An exposed β-sheet covered in charges is an awkward thing to bind. On this face of a DUF3828 domain-containing protein from Gammaproteobacteria, arginines sit among acidic side chains beside a small hydrophobic patch, so a charge placed to attract one residue can easily repel its neighbour.

The target sequence: MAQQFYDYRIQHRNNDITALRPYLSDNLAKLLTDASRDNAHRDLFNSDPFSSRATLPDSASVASASTIPNSDARNIPLRVELKQGDQSWRDEVLMIREGQCWVVDDVRYLGGSVHAPAGTLRQSVENR

The starting binder, an antibody Fv: VH: QITLKESGPTLVKPTQTLTLTCTVSGFSLTSYDVHWIRQPPGKALEWLGVIWSEDSKFYNAAFMSRLTITKDNSKNQVVLTMNNMDPVDTATYYCARELPEHFVFDYWGQGTLVTVSS VL: DIQMTQSPSSLSASVGDRVTITCKASQDISKFLAWYQQKPGKAPKLLIYDASNRATGVPDRFSGSGYGTDFTFTISSLQPEDIATYFCQQDLLYPLTFGQGTKLEIK

In silico complex, binder last:
Amino acid sequence: MAQQFYDYRIQHRNNDITALRPYLSDNLAKLLTDASRDNAHRDLFNSDPFSSRATLPDSASVASASTIPNSDARNIPLRVELKQGDQSWRDEVLMIREGQCWVVDDVRYLGGSVHAPAGTLRQSVENR
Amino acid sequence: QITLKESGPTLVKPTQTLTLTCTVSGFSLTSYDVHWIRQPPGKALEWLGVIWSEDSKFYNAAFMSRLTITKDNSKNQVVLTMNNMDPVDTATYYCARELPEHFVFDYWGQGTLVTVSS
Amino acid sequence: DIQMTQSPSSLSASVGDRVTITCKASQDISKFLAWYQQKPGKAPKLLIYDASNRATGVPDRFSGSGYGTDFTFTISSLQPEDIATYFCQQDLLYPLTFGQGTKLEIK
Repeated sequence: MAQQFYDYRIQHRNNDITALRPYLSDNLAKLLTDASRDNAHRDLFNSDPFSSRATLPDSASVASASTIPNSDARNIPLRVELKQGDQSWRDEVLMIREGQCWVVDDVRYLGGSVHAPAGTLRQSVENR
Repeated sequence: QITLKESGPTLVKPTQTLTLTCTVSGFSLTSYDVHWIRQPPGKALEWLGVIWSEDSKFYNAAFMSRLTITKDNSKNQVVLTMNNMDPVDTATYYCARELPEHFVFDYWGQGTLVTVSS
Repeated sequence: DIQMTQSPSSLSASVGDRVTITCKASQDISKFLAWYQQKPGKAPKLLIYDASNRATGVPDRFSGSGYGTDFTFTISSLQPEDIATYFCQQDLLYPLTFGQGTKLEIK
């Protein structure tokens, strides 16, 4: 699910929250939808809210195991290696389980983030 | 120089709460994640949990119901609290700093042995 | 949880010998494996991360390789100061998990 989220965004060159909704947790989707309508967050949505960098990467590789931890875990951070041209960086994507699906609940910016001082996507939209 | 040091009681009675403090130097807790790991005598290391530089916390599910990790950035301290201690919790407890962008540990404290017995 | 199985559990070798230790993960962990050295009464020391990258200051006689589930740690020429327990760690997913260790002794 997490790799498909990044592949979809990269293939379609698209950060439209409506299109990404199947990959997002209910709470994150609501936060992003509300924030996208707020002029205070315009710079976030004119960049890439799901990555440390301003523009979509050329490729992303999500570190994952064949077996996802069972229902006792609430959040599962997965490492993401991203590339654009000759540059590469790492982010972490936080997955939660909703029903039988693992969905994206947050992104941690580790690659020299343009979203500083926010360290995560949720912090970027919740700083108001 | 980067250091981490665990401090707290070395003997705890069953059912009591263990509180250990990790004091760090040479780096900021606002920039690095700190993990707690323990090693029962003669056994493998067990990861207990982490507090991220952004204050997010993740716990090993086996300990989640009785484990709390907190920190005070201004005091350079990370605190482990573990309730309802049992003799099987006898171990050397370490705090460790995460190597940037990896879930591995480049600096460890010396460890503190905590014995849980009557 | 991802289980890490090391072999052998102990090993004796002479100074100058090539030493090989293996680690097997219960599922595919890509390259996300680290190796540590732990001397008696001391904290672990990181030697290798991402299966093959030496940590800063680690001598080049220490190396690692592998991908997926099967990983190898090698000391190309054993030195007297290498007496320790060595163990692997998967760093793909929480909870982070460790091998039981391999106790290395010099003959």

Every structure and effect on binding here was predicted by a model, and none was measured. Numbering is sequential along each chain. A script chose the mutations, and each candidate was built on the running best and compared with it.

## Candidate 1: light-chain D28Y

With light-chain D28Y, the binder was predicted to bind about as strongly as before. Neither aspartate nor tyrosine kept a steady contact with the target from this CDR-L1 position, which probably explains the indifference. Light-chain L93 gained packing against target S64, but the mutation was not kept.

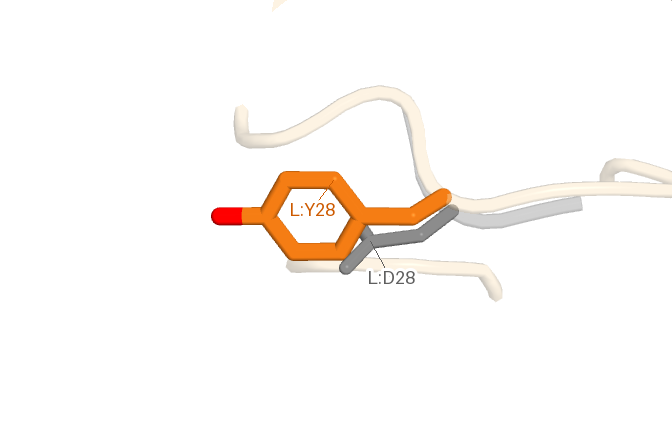
Light-chain D28Y, with the old binder laid onto the new pose, the old side chain gray and the new one orange; target residues, blue in close-ups, are too distant to appear. In every panel, a dashed line is a polar contact in that particular model; the description keeps to bonds found in a majority of the models.

## Candidate 2: heavy-chain F58L

According to the prediction, heavy-chain F58L made the binder far worse at holding the target. The CDR-H2 phenylalanine had rested on target N75, P77 and L94, and with leucine the binder could not be placed reliably. Leucine is also hydrophobic, but this patch seemed to need the broader face of a ring.

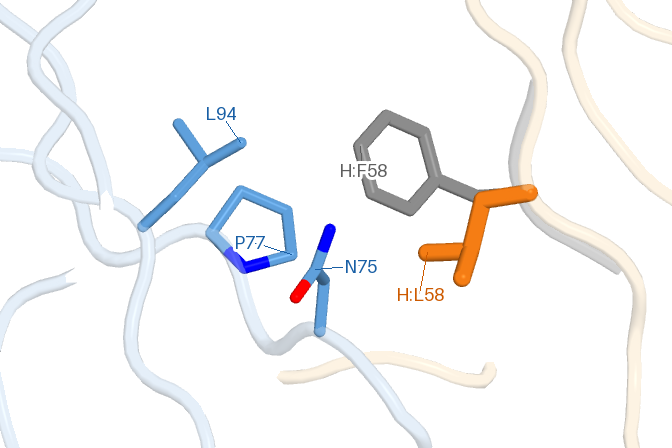
Heavy-chain F58L laid onto the earlier pose, beside target N75, P77 and L94.

## Candidate 3: heavy-chain D33T + F58L + F103E

Heavy-chain D33T + F58L + F103E left the binder with a much looser predicted grip. The mutations removed the CDR-H1 aspartate paired with target R108, the ring on the hydrophobic patch, and the CDR-H3 ring against target R79 and E92. No convincing complex emerged. F58L had been very damaging alone, so the other mutations could not be judged.

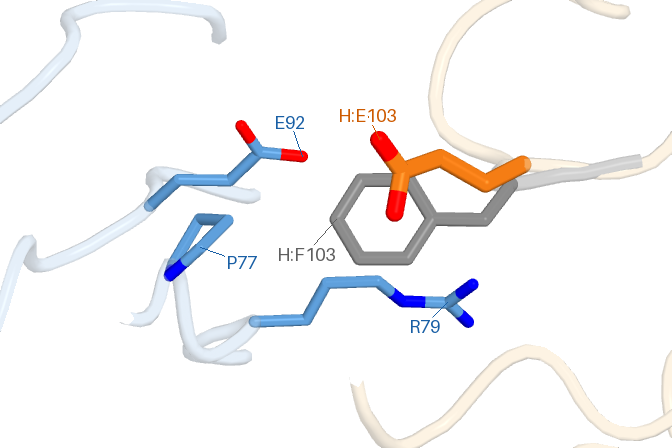
Heavy-chain F103E laid onto the earlier pose, beside target P77, R79 and E92.

## Candidate 4: heavy-chain D33A + E54D + F103W

Given heavy-chain D33A + E54D + F103W, the binder was expected to bind far less strongly. Heavy-chain D33 and E54 had formed salt bridges with target R108; one lost its charge and the other was shortened, while a bulkier ring arrived at position 103. The resulting pose was too uncertain to assign blame.

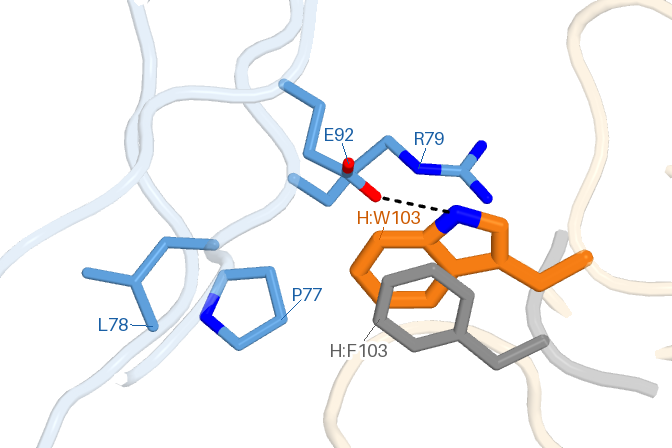
Heavy-chain F103W with target P77, L78, R79 and E92.

## Candidate 5: heavy-chain H102Y

The model rated the binder better at holding the target with heavy-chain H102Y. In CDR-H3, histidine's hydrogen bond to target R90 gave way to tyrosine packing against the same residue. An aromatic ring can lie along an arginine, and that contact may have been worth more than the hydrogen bond. This became the running best.

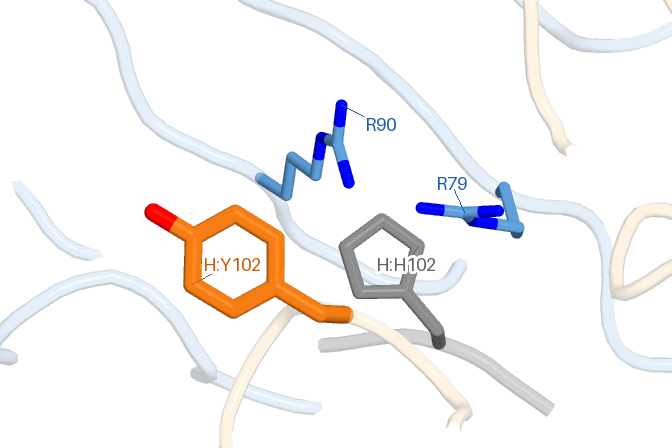
Heavy-chain H102Y with target R79 and R90.

## Candidate 6: heavy-chain S53R + F58L + light-chain F32L

Heavy-chain S53R + F58L + light-chain F32L left predicted binding much weaker, with no dependable pose. Arginine replaced a CDR-H2 serine that had grazed target R108, while leucines replaced the rings on the hydrophobic patch and on target R79. Repulsion and lost packing were both plausible, although F58L alone could have accounted for the drop.

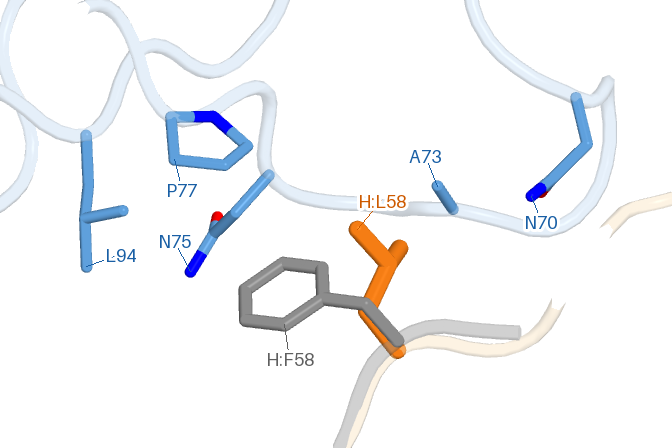
Heavy-chain F58L laid onto the earlier pose, beside target N70, A73, N75, P77 and L94.

## Candidate 7: heavy-chain S53G

With heavy-chain S53G, the binder was predicted to bind about as strongly as the running best. Serine and glycine each only brushed target R108, suggesting that the hydroxyl contributed little. Serine stayed.

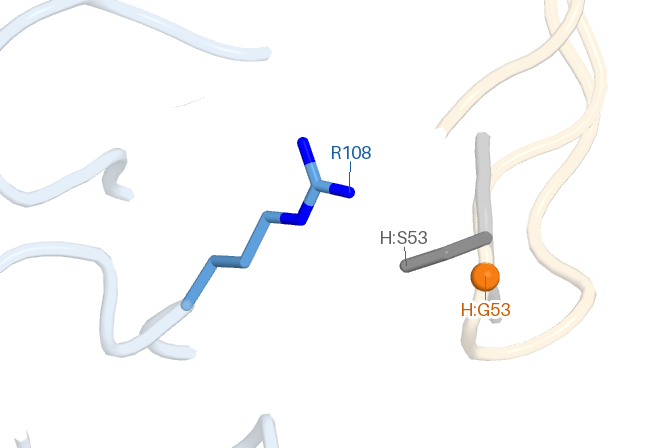
Heavy-chain S53G with target R108.

## Candidate 8: light-chain Y94L

According to the prediction, light-chain Y94L made the binder far worse at holding on. This CDR-L3 tyrosine had lain against target P77, and the leucine version found no trustworthy pose. Proline packs well on aromatic faces, an interaction that leucine presumably could not replace.

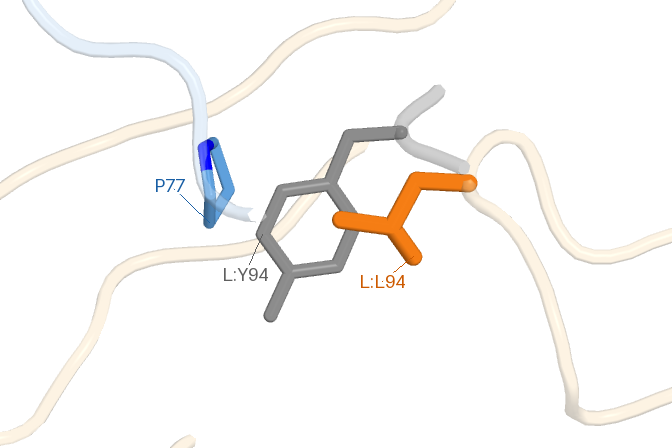
Light-chain Y94L with target P77.

## Candidate 9: heavy-chain D33R + E54D + light-chain F32Y

Heavy-chain D33R + E54D + light-chain F32Y left the binder binding far less tightly in the model. One acidic partner of target R108 became positive, another was shortened, and the CDR-L1 ring on target R79 gained a hydroxyl. The charge reversal was a natural suspect, but it was not tested alone, and the complex was too uncertain to interpret.

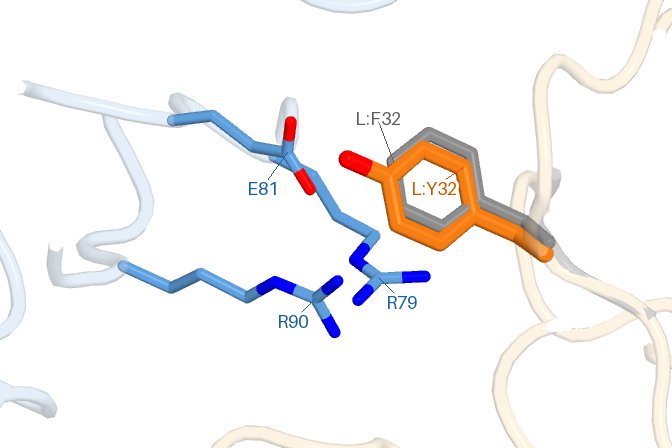
Light-chain F32Y laid onto the earlier pose, beside target R79, E81 and R90.

## Candidate 10: heavy-chain F103I

Carrying heavy-chain F103I, the binder was expected to bind much less strongly. Phenylalanine had packed against target R79, E92 and L110, whereas isoleucine gave no reliable placement. The shorter, branched side chain probably could not reach across that surface.

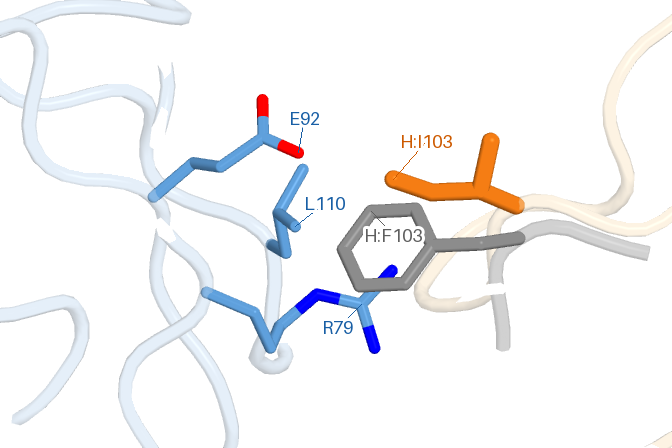
Heavy-chain F103I with target R79, E92 and L110.

## Candidate 11: heavy-chain F103R

By the model's account, heavy-chain F103R made the binder better at holding the target. Arginine kept the packing on target R79 and added a salt bridge to target E92 and a hydrogen bond to the backbone of target P77. Its reach and polar tip apparently outweighed the lost contact with target L110 and the like charges now close together: heavy-chain R103 near target R79, and heavy-chain E98 near target E92. It joined H102Y in the running best.

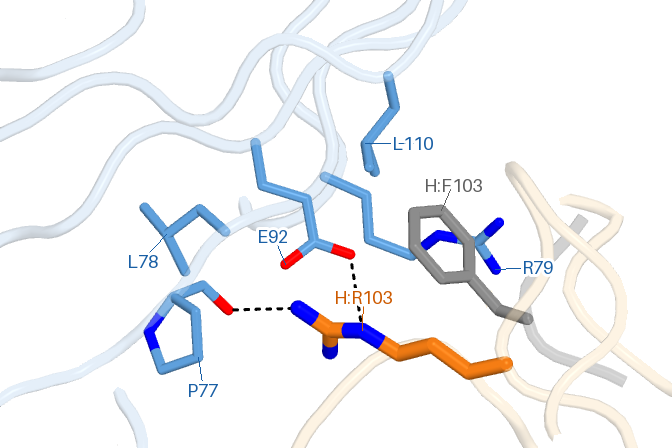
Heavy-chain F103R with target P77, L78, R79, E92 and L110.

## Candidate 12: heavy-chain E54D

Heavy-chain E54D left the binder with a looser predicted hold. The CDR-H2 glutamate had packed against target R108 and T120 and formed a salt bridge with R108. Aspartate, one carbon shorter, seemed unable to span that gap and only skimmed target T120 and Q123. Elsewhere, heavy-chain E101 lost its hydrogen bond to the backbone of target R90, and light-chain D50 came near the similarly charged target E81.

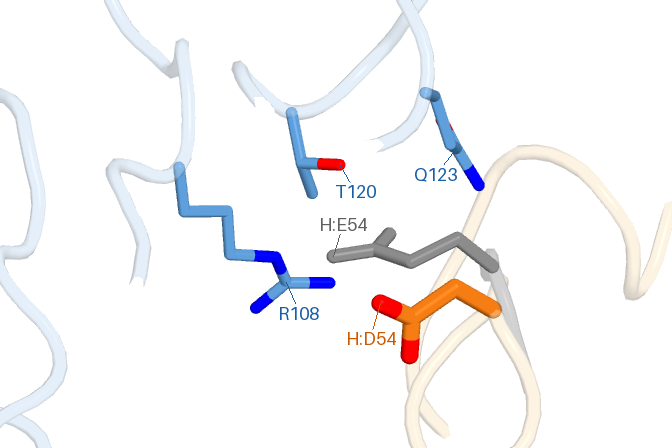
Heavy-chain E54D with target R108, T120 and Q123.

## Candidate 13: heavy-chain D33A + E54D + S56K

With heavy-chain D33A + E54D + S56K, the binder was predicted to bind more strongly. Where serine had made no lasting contact, the CDR-H2 lysine packed against target L94 and formed a salt bridge with target D106. Heavy-chain D54 now hydrogen-bonded to target T120 and packed against target Q123, though it sat close to the negative D106.

Alanine gave up the salt bridge to target R108, but heavy-chain E98 took on that role and was no longer close to target E92. Packing on target L94 also passed from heavy-chain W52 to F58. All three mutations entered the running best.

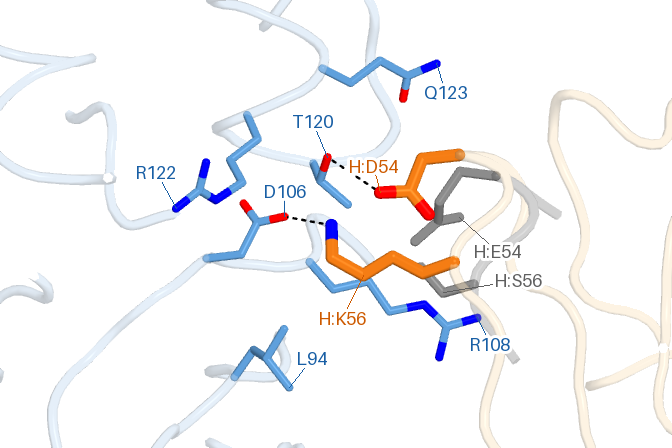
Heavy-chain E54D + S56K with target L94, D106, R108, T120, R122 and Q123.

## Candidate 14: heavy-chain K56S

According to the prediction, the reversal heavy-chain K56S made the binder far worse at holding the target. Without the lysine that had engaged target L94 and D106, no credible pose remained. It therefore appeared essential alongside heavy-chain A33 and D54, perhaps partly because it offset the repulsion between D54 and target D106. Lysine stayed.

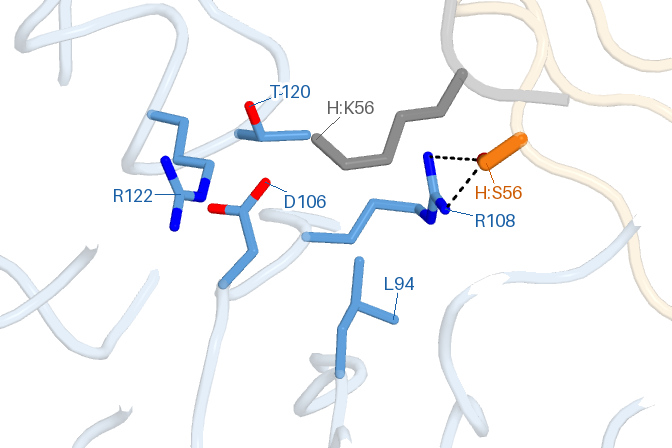
Heavy-chain K56S with target L94, D106, R108, T120 and R122.

## Candidate 15: light-chain D50M

Light-chain D50M left predicted binding about as tight as before. The CDR-L2 aspartate's salt bridge to target R90 vanished, and methionine made only glancing contact with target R79. However, R90 gained a salt bridge from heavy-chain E101 and a hydrogen bond from heavy-chain Y102, and no longer sat near the positive light-chain K31. Those shifts may have covered the loss. The mutation was not kept.

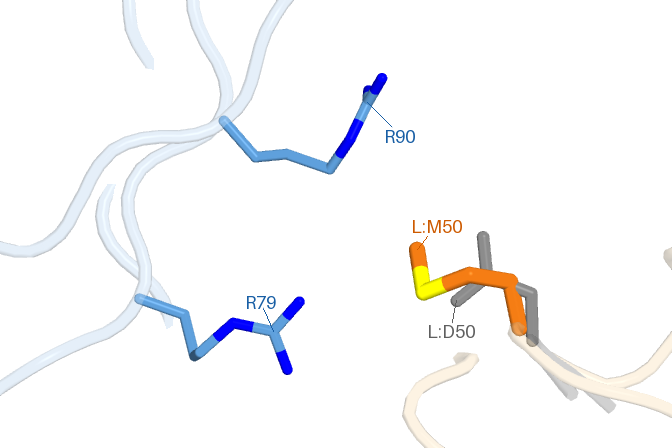
Light-chain D50M with target R79 and R90.

## What the predictions favored

The best design overall was candidate 13, carrying heavy-chain D33A + E54D + S56K + H102Y + F103R. It was predicted to bind far better than the start, with a confidently modelled interface.

Its sequence: VH: QITLKESGPTLVKPTQTLTLTCTVSGFSLTSYAVHWIRQPPGKALEWLGVIWSDDKKFYNAAFMSRLTITKDNSKNQVVLTMNNMDPVDTATYYCARELPEYRVFDYWGQGTLVTVSS VL: DIQMTQSPSSLSASVGDRVTITCKASQDISKFLAWYQQKPGKAPKLLIYDASNRATGVPDRFSGSGYGTDFTFTISSLQPEDIATYFCQQDLLYPLTFGQGTKLEIK

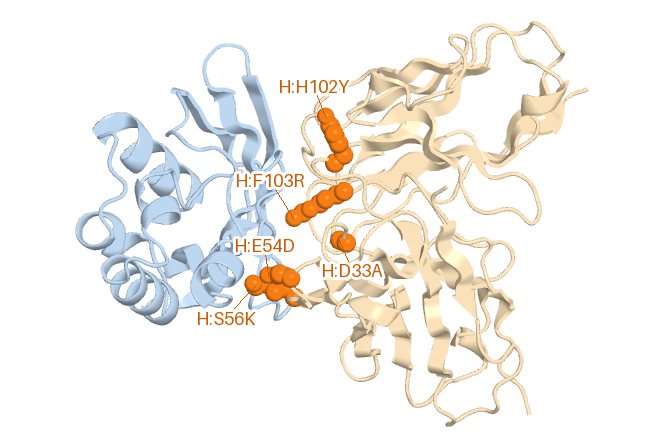
The final complex, with the target pale blue, the binder pale orange and the mutated side chains as orange spheres.

The predictions favored aromatic rings around target P77 and L94, supplied by heavy-chain F58 and light-chain Y94, and a tyrosine at heavy-chain 102 against target R90. They also favored long, positive side chains that could both pack and reach an acid: arginine at heavy-chain 103 for target E92, and lysine at heavy-chain 56 for target D106. The target's arginines kept acidic partners, with light-chain D91 at R79, light-chain D50 at R90 and heavy-chain E98 at R108, although another acid could sometimes take over.

The changes to avoid were trading the rings at heavy-chain 58 and 103 or light-chain 94 for branched aliphatic side chains, and shortening heavy-chain E54 without the accompanying changes, especially the nearby lysine. On this crowded, charged surface, a mutation's predicted value could depend on what changed with it.